Substitutions in a helical minibinder against adenylyl-sulfate kinase

This site on the adenylyl-sulfate kinase of Albitalea terrae poses a problem of mixed chemistry. Aliphatic side chains from a helix and neighboring strands lie beside exposed backbone and a cluster of arginines, and a 65-residue binder must accommodate all of them with two helices. Every structure here, and every gain, loss or absence of change, is a computational estimate rather than a measurement.

Target sequence: MPGNHQSGQKNHEPGVPTADTVWMTGLSGAGKSTLADVLARMLRREGRPCIVLDGDAVREGLSRGLGFSDADRLENMRRVAEVARLANDSGVIAIVALISPLEEGRRLARRIVGTQRFIEVHVSTPIEICARRDPKGLYAGAHAGKVTAFTGVSSAYEVPASPDLRVDTSVLSAQECAMQMRERLQPWLG

Starting binder sequence: QSEFLKEIIKIFIKQYKEIKKEFLEEPDPSSRRPGLKSLIRLRAALASLIAQYRKEIREKKKKSS

Predicted complex (target, then binder):
Amino acid sequence: MPGNHQSGQKNHEPGVPTADTVWMTGLSGAGKSTLADVLARMLRREGRPCIVLDGDAVREGLSRGLGFSDADRLENMRRVAEVARLANDSGVIAIVALISPLEEGRRLARRIVGTQRFIEVHVSTPIEICARRDPKGLYAGAHAGKVTAFTGVSSAYEVPASPDLRVDTSVLSAQECAMQMRERLQPWLG
Amino acid sequence: QSEFLKEIIKIFIKQYKEIKKEFLEEPDPSSRRPGLKSLIRLRAALASLIAQYRKEIREKKKKSS
């Protein structure tokens, strides 16, 4: 949003803090949670309040009972976007670390949060690297037939056509990726 | 939607506690002033969400009586 020259004239309201959403999409194992933590710490050291909305954590409460069908993935994305919107309205940056494989869901999230404060980041780490990492054994389980509807193996990941930023954690350090995400935020006027 | 807001408040409380712990354990003194600012601002946001939740509960009681 801050680096998005399409609008060209975005200004925050006088006396109202501006807060953006950084929405990371990408395969399981791409590094989204690590990047979210690094970015969050970076922002807090600058005095910028933020929360992290992680797909696993969200499914323990907010999205409890949702599975991994397309319909459930869309509903999970909708709920997370509503939390991000409320955080942003309160002056809190929202950092979303969610596979979010469906373009329809990412479009819905952008609409809920608001185009001017939604920064779509594709964490494009190749599937080969993600599968080698396999932090939860999910790739192994999917190949053995024990996990169904697993994004990138038995169900599709719809690559974002025009993300605001594309980062590959096999090429850049976590800090380098976080710096690029930080550069996309609205200028800190605080 | 008081139940949805209640879940959001739980997320904020959990993260506020974790962030406060990280702040108190932060060894770099140059991060102390800006880190405190981020905590104060996050706490202000949490207070606003709690106030909104309490307002919704009050309105729900009026309708259910």
């Amino acid at each position: 949003m801050p680096g998005n020259h399409q609008s060209g004239q975005k200004n925050h309201e006088p006396g109202v803090p501006t807060a953006d959403t950084v929405w990371m999409t990408g395969l399981s194992g791409a590094g989204k949670s690590t990047l979210a933590d690094v970015l969050a710490r970076m922002l807090r050291r600058e005095g910028r309040p933020c929360i992290v909305l992680d797909g696993d954590a969200v499914r323990e409460g907010l999205s409890r009972g949702l599975g991994f069908s397309d319909a459930d993935r869309l509903e999970n994305m909708r709920r997370v976007a509503e939390v991000a919107r409320l955080a942003n309205d309160s002056g809190v940056i929202a950092i979303v670390a969610l596979i979010s494989p469906l373009e329809e869901g990412r479009r819905l999230a952008r609409r809920i949060v608001g185009t001017q404060r939604f920064i779509e980041v594709h964490v494009s780490t190749p599937i080969e690297i993600c599968a080698r990492r396999d932090p939860k054994g999910l790739y192994a389980g999917a190949h053995a037939g024990k996990v169904t509807a697993f994004t990138g193996v038995s169900s599709a990941y719809e690559v974002p056509a025009s993300p605001d930023l594309r980062v590959d954690t096999s090429v850049l350090s976590a800090q380098e990726c976080a710096m690029q995400m930080r550069e996309r935020l609205q200028p800190w006027l605080g | 939607q008081s139940e949805f807001l209640k879940e959001i408040i739980k997320i904020f409380i959990k993260q506020y506690k974790e962030i406060k712990k990280e702040f108190l354990e932060e060894p770099d003194p140059s991060s102390r002033r800006p880190g405190l600012k981020s905590l104060i601002r996050l706490r202000a946001a949490l207070a606003s969400l709690i106030a909104q939740y309490r307002k919704e509960i009050r309105e729900k009681k009026k309708k259910s009586s």

Substitutions are always in the binder, and target residues are identified as such. Each variant is built on and compared with the incumbent, the best design so far, which is initially the starting sequence.

E7→D shortens an acidic side chain in the first helix that only grazes target G61 and L62. The predicted effect is neutral, and the incumbent stays. Aspartate still brushes target L62, and so marginal a contact probably depends little on side-chain length.

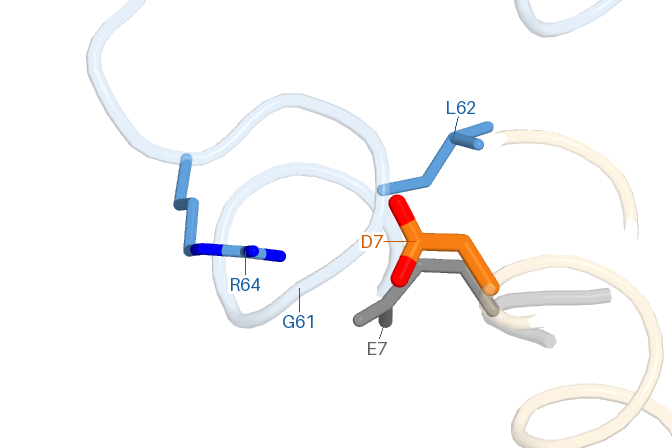
E7→D near target G61, L62 and R64, with the old side chain in gray, the new one in orange and target residues in blue. Dashes in these pictures mark polar contacts in a single prediction; only those that persist from model to model count as bonds in the text.

A45, in the second helix, lies in faint contact with target S90 and V92. A45→F is predicted to destabilize the complex and is discarded. The new ring packs against target L86, A87, S90 and V92, but binder F12 loses its contacts with target A87 and V92. The two phenylalanines appear to compete for one hydrophobic patch.

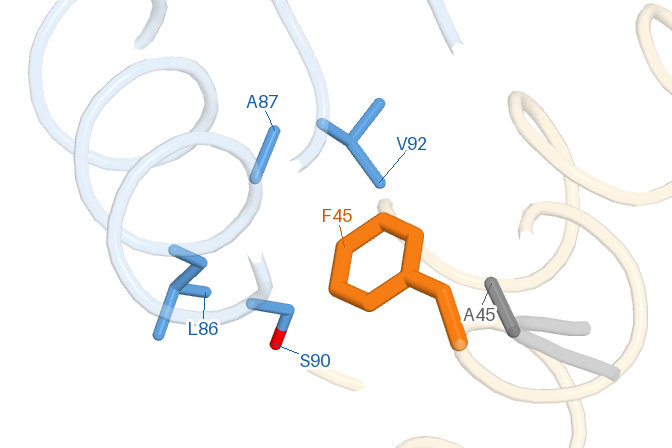
A45→F with target L86, A87, S90 and V92.

L42→G removes a second-helix side chain that rests on target V92. The predicted effect is strongly negative, so leucine is retained. Glycine makes only a glancing contact with target P49. It probably leaves nonpolar surface uncovered, and its flexibility may also weaken the helix.

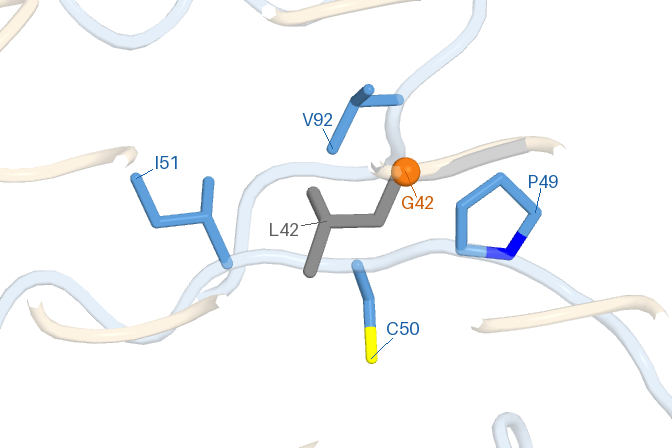
L42→G with target P49, C50, I51 and V92.

Farther along that helix, L49 just reaches target S90. L49→F leaves the predicted stability essentially unchanged and is not adopted. Phenylalanine packs on target L86, suggesting that this peripheral position has room for a ring but gains little from one.

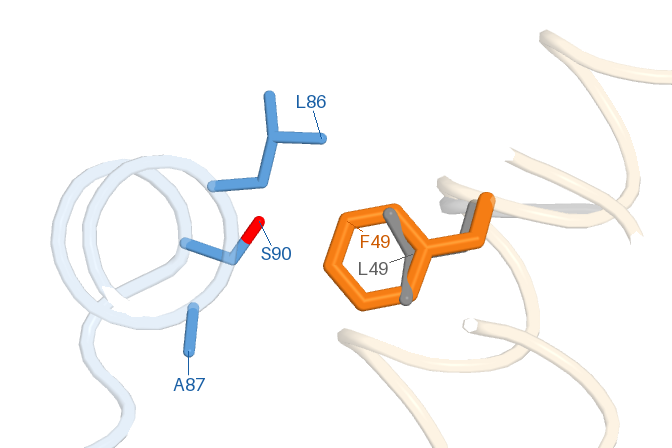
L49→F with target L86, A87 and S90.

E22→M replaces a first-helix carboxylate in light contact with target R41 and R44. This variant is predicted to destabilize the complex and is set aside. Methionine finds no persistent partner, and binder E26 loses its salt bridge to target R45. A nonpolar chain is plausibly a poor match for these charged surroundings.

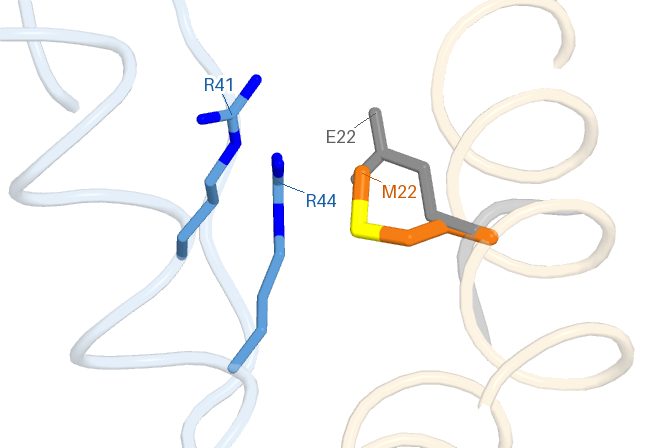
E22→M with target R41 and R44.

E22→W puts an indole in place of the same glutamate at the edge of target R41 and R44. The predicted effect is negative, and glutamate remains. Tryptophan does pack against target R44 and R45, but binder P34 loses target R45 and binder F12 loses target V92. Together with methionine, this suggests that added packing is no substitute for a polar group here.

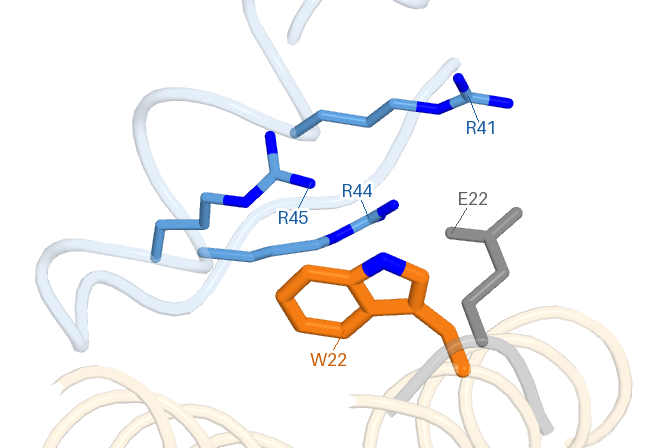
E22→W with target R41, R44 and R45.

P34, early in the second helix, sits against target R45 and E46. P34→G is predicted to stabilize the complex, and this variant becomes the incumbent. Glycine itself only skims target R44, R45 and G47. However, binder G35 now forms a backbone-to-backbone hydrogen bond with target R44, and binder F23 packs on target R44 and R45. Removing the rigid proline ring may let the surrounding chain settle against the target.

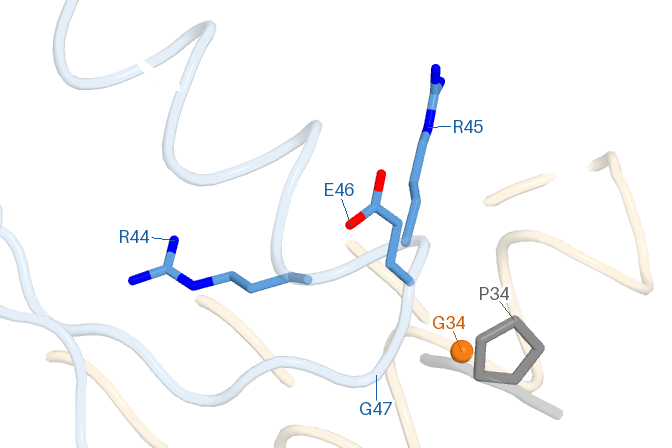
P34→G with target R44, R45, E46 and G47.

In this incumbent, E22 packs on target R41 and forms a salt bridge with it. For E22→Q the predicted effect is neutral, so the substitution is not carried forward. Glutamine keeps the packing without the salt bridge, and binder E26 loses its pairing with target R45. Polarity may matter more than formal charge at position 22, although the nonpolar replacements were tested with P34 still present.

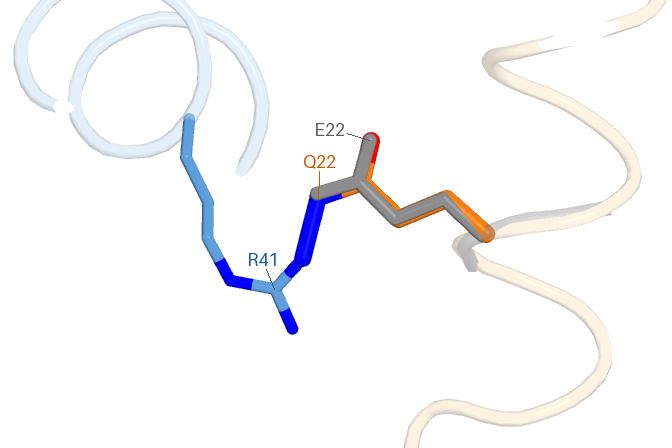
E22→Q with target R41.

E26→W alters a loop residue that forms a salt bridge with target R45. The complex is predicted to be about as stable as before, and the incumbent stands. Tryptophan lies against target R44 and R45, while binder F23 loses contact with target R44. Aromatic rings can pack favorably on arginine, which may offset the lost interactions without exceeding them.

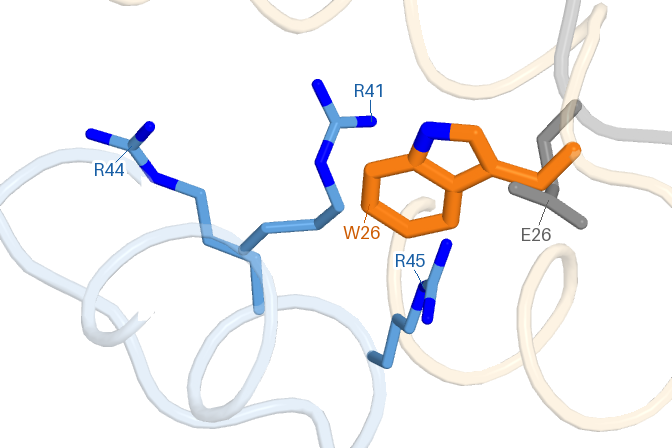
E26→W with target R41, R44 and R45.

L42→R exchanges the leucine on target V92 for a long, charged side chain. No appreciable change is predicted, and leucine is kept. Arginine packs on target P49 and hydrogen-bonds to the backbone of target C50. Considered alongside glycine, this implies that the position needs a substantial, helix-compatible side chain, though not necessarily a purely hydrophobic one.

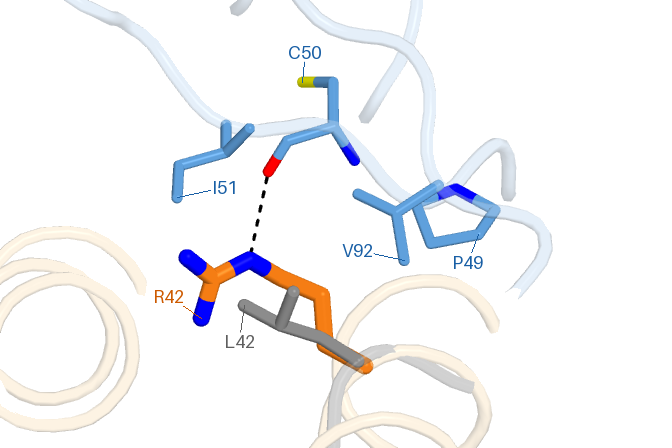
L42→R with target P49, C50, I51 and V92.

Q15, in the first helix, packs on target I51 and V52 and hydrogen-bonds to the backbone of the latter. The predicted effect of Q15→E is negative, and the variant is dropped. Glutamate retains target I51 and gains a salt bridge to target R44, but loses both interactions with target V52. Unlike an amide, a carboxylate cannot donate a hydrogen bond, and the new ion pair apparently fails to compensate for leaving the strand.

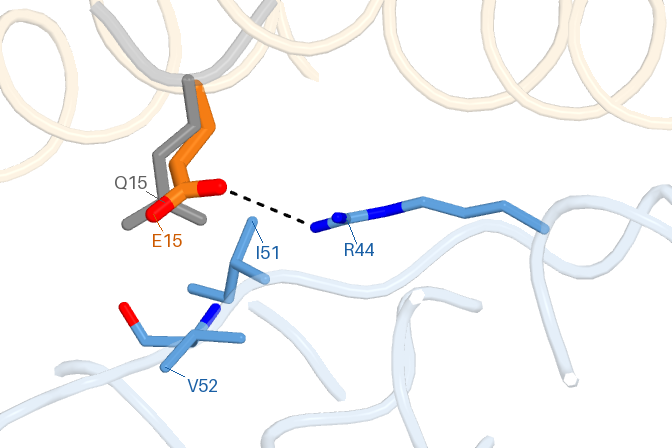
Q15→E with target R44, I51 and V52.

G34→L adds a side chain where glycine lightly touches target R44, R45 and G47. The substitution is predicted neither to stabilize nor to destabilize the complex appreciably, so glycine stays. Leucine packs on target R45, E46 and G47. Since a bulky residue does about as well, the earlier gain more likely reflects the removal of proline than the small size of glycine.

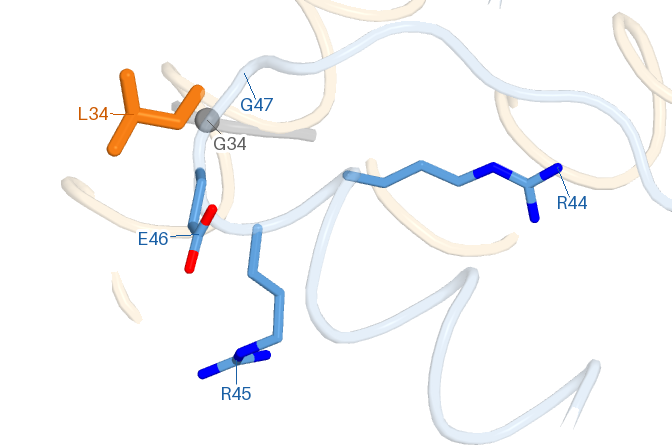
G34→L with target R44, R45, E46 and G47.

S38→A deletes the hydroxyl from a second-helix residue nestled against target R44 and G47. The predicted effect is negligible, and the incumbent is unchanged. Alanine preserves both contacts, so the hydroxyl seems dispensable in this background.

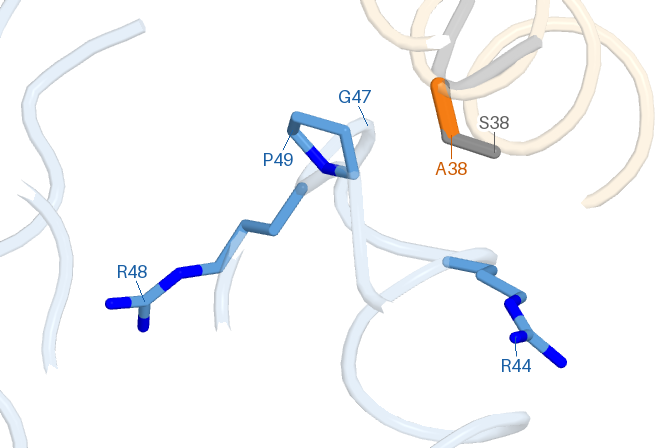
S38→A with target R44, G47, R48 and P49.

Near the binder's N terminus, F4 packs on target L62, R79, E82 and V83. F4→I is predicted to stabilize the complex and is carried forward, joining G34 in the incumbent. Isoleucine keeps only the contact with target E82, but binder L5 gains target L86 and binder I8 gains target A87. The smaller side chain may let the helix seat better. Those same neighboring contacts also appear in neutral variants, however, so they do not fully explain the gain.

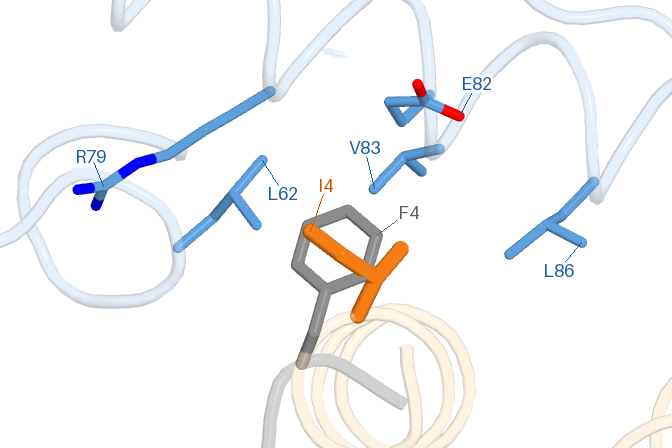
F4→I with target L62, R79, E82, V83 and L86.

With I4 in place, E22→Q again replaces a glutamate that packs on target R41 and pairs with its charge. The predicted effect is neutral, and glutamate is retained. Glutamine stays against target R41, while binder E26 regains a salt bridge to target R45 and binder F23 loses target R41. The repeated result supports the inference that a polar amide suffices here.

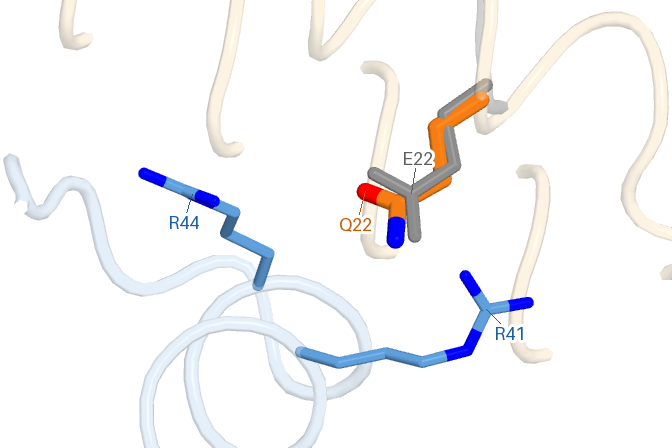
E22→Q with target R41 and R44.

I19→T introduces a hydroxyl at a first-helix position that packs on target R44. It is predicted to destabilize the complex and is not kept. Threonine both packs on and hydrogen-bonds to target R44, and binder Q15 and E22 gain polar contacts with that arginine. Meanwhile, binder I4, L5 and I8 lose their contacts with target E82, L86 and A87, respectively. The helix may shift toward the arginines at the expense of packing near its N terminus.

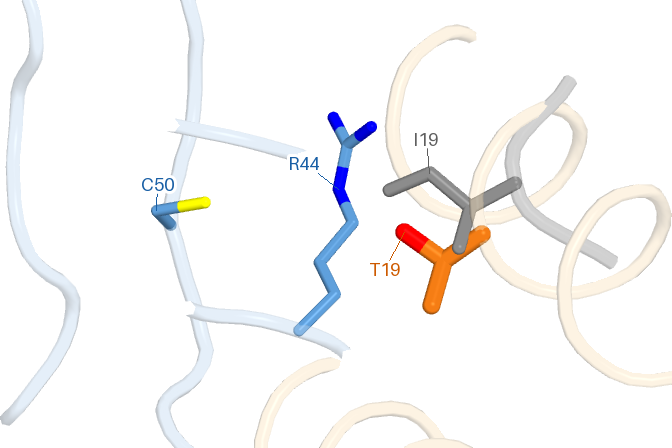
I19→T with target R44 and C50.

The best design overall carries F4→I + P34→G. It is predicted to form a more stable complex than the starting binder, and its interface is modelled with confidence.

Final binder sequence: QSEILKEIIKIFIKQYKEIKKEFLEEPDPSSRRGGLKSLIRLRAALASLIAQYRKEIREKKKKSS

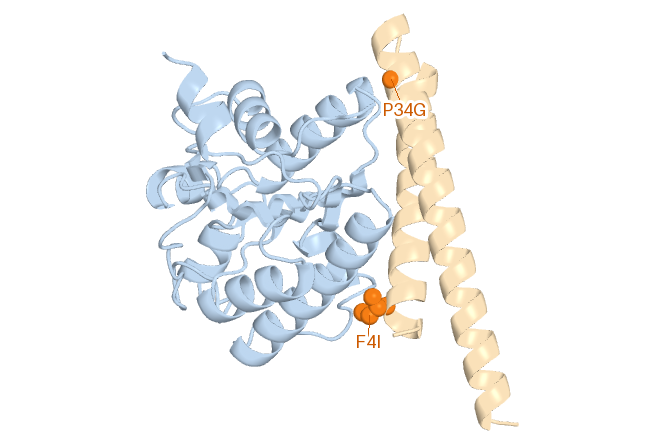
The final complex, with the target in pale blue, the binder in pale orange and the side chains that differ from the start as orange spheres.

The predictions favor a binder whose first helix lays nonpolar side chains across target I51, L53, V83, L86, A87 and V92. Binder L5, I8, I11 and F12 provide this packing in the model, although none was itself varied. Position 4 favors isoleucine over phenylalanine, position 15 an amide able to bond to the backbone of target V52, and position 19 isoleucine against target R44. Beside target R41, position 22 is best kept polar, as glutamate or glutamine, while position 26 accepts an acid or an aromatic ring.

In the second helix, the predictions favor a substantial side chain at position 42, either leucine or arginine, and alanine at position 45. Glycine or leucine serves at position 34, and serine or alanine at position 38. They disfavor glycine at 42 most strongly, and also proline at 34, phenylalanine at 45, methionine or tryptophan at 22, glutamate at 15 and threonine at 19. Extra packing or polar bonds to the target's arginines bring no predicted benefit of their own when they come at the cost of existing hydrophobic or backbone contacts.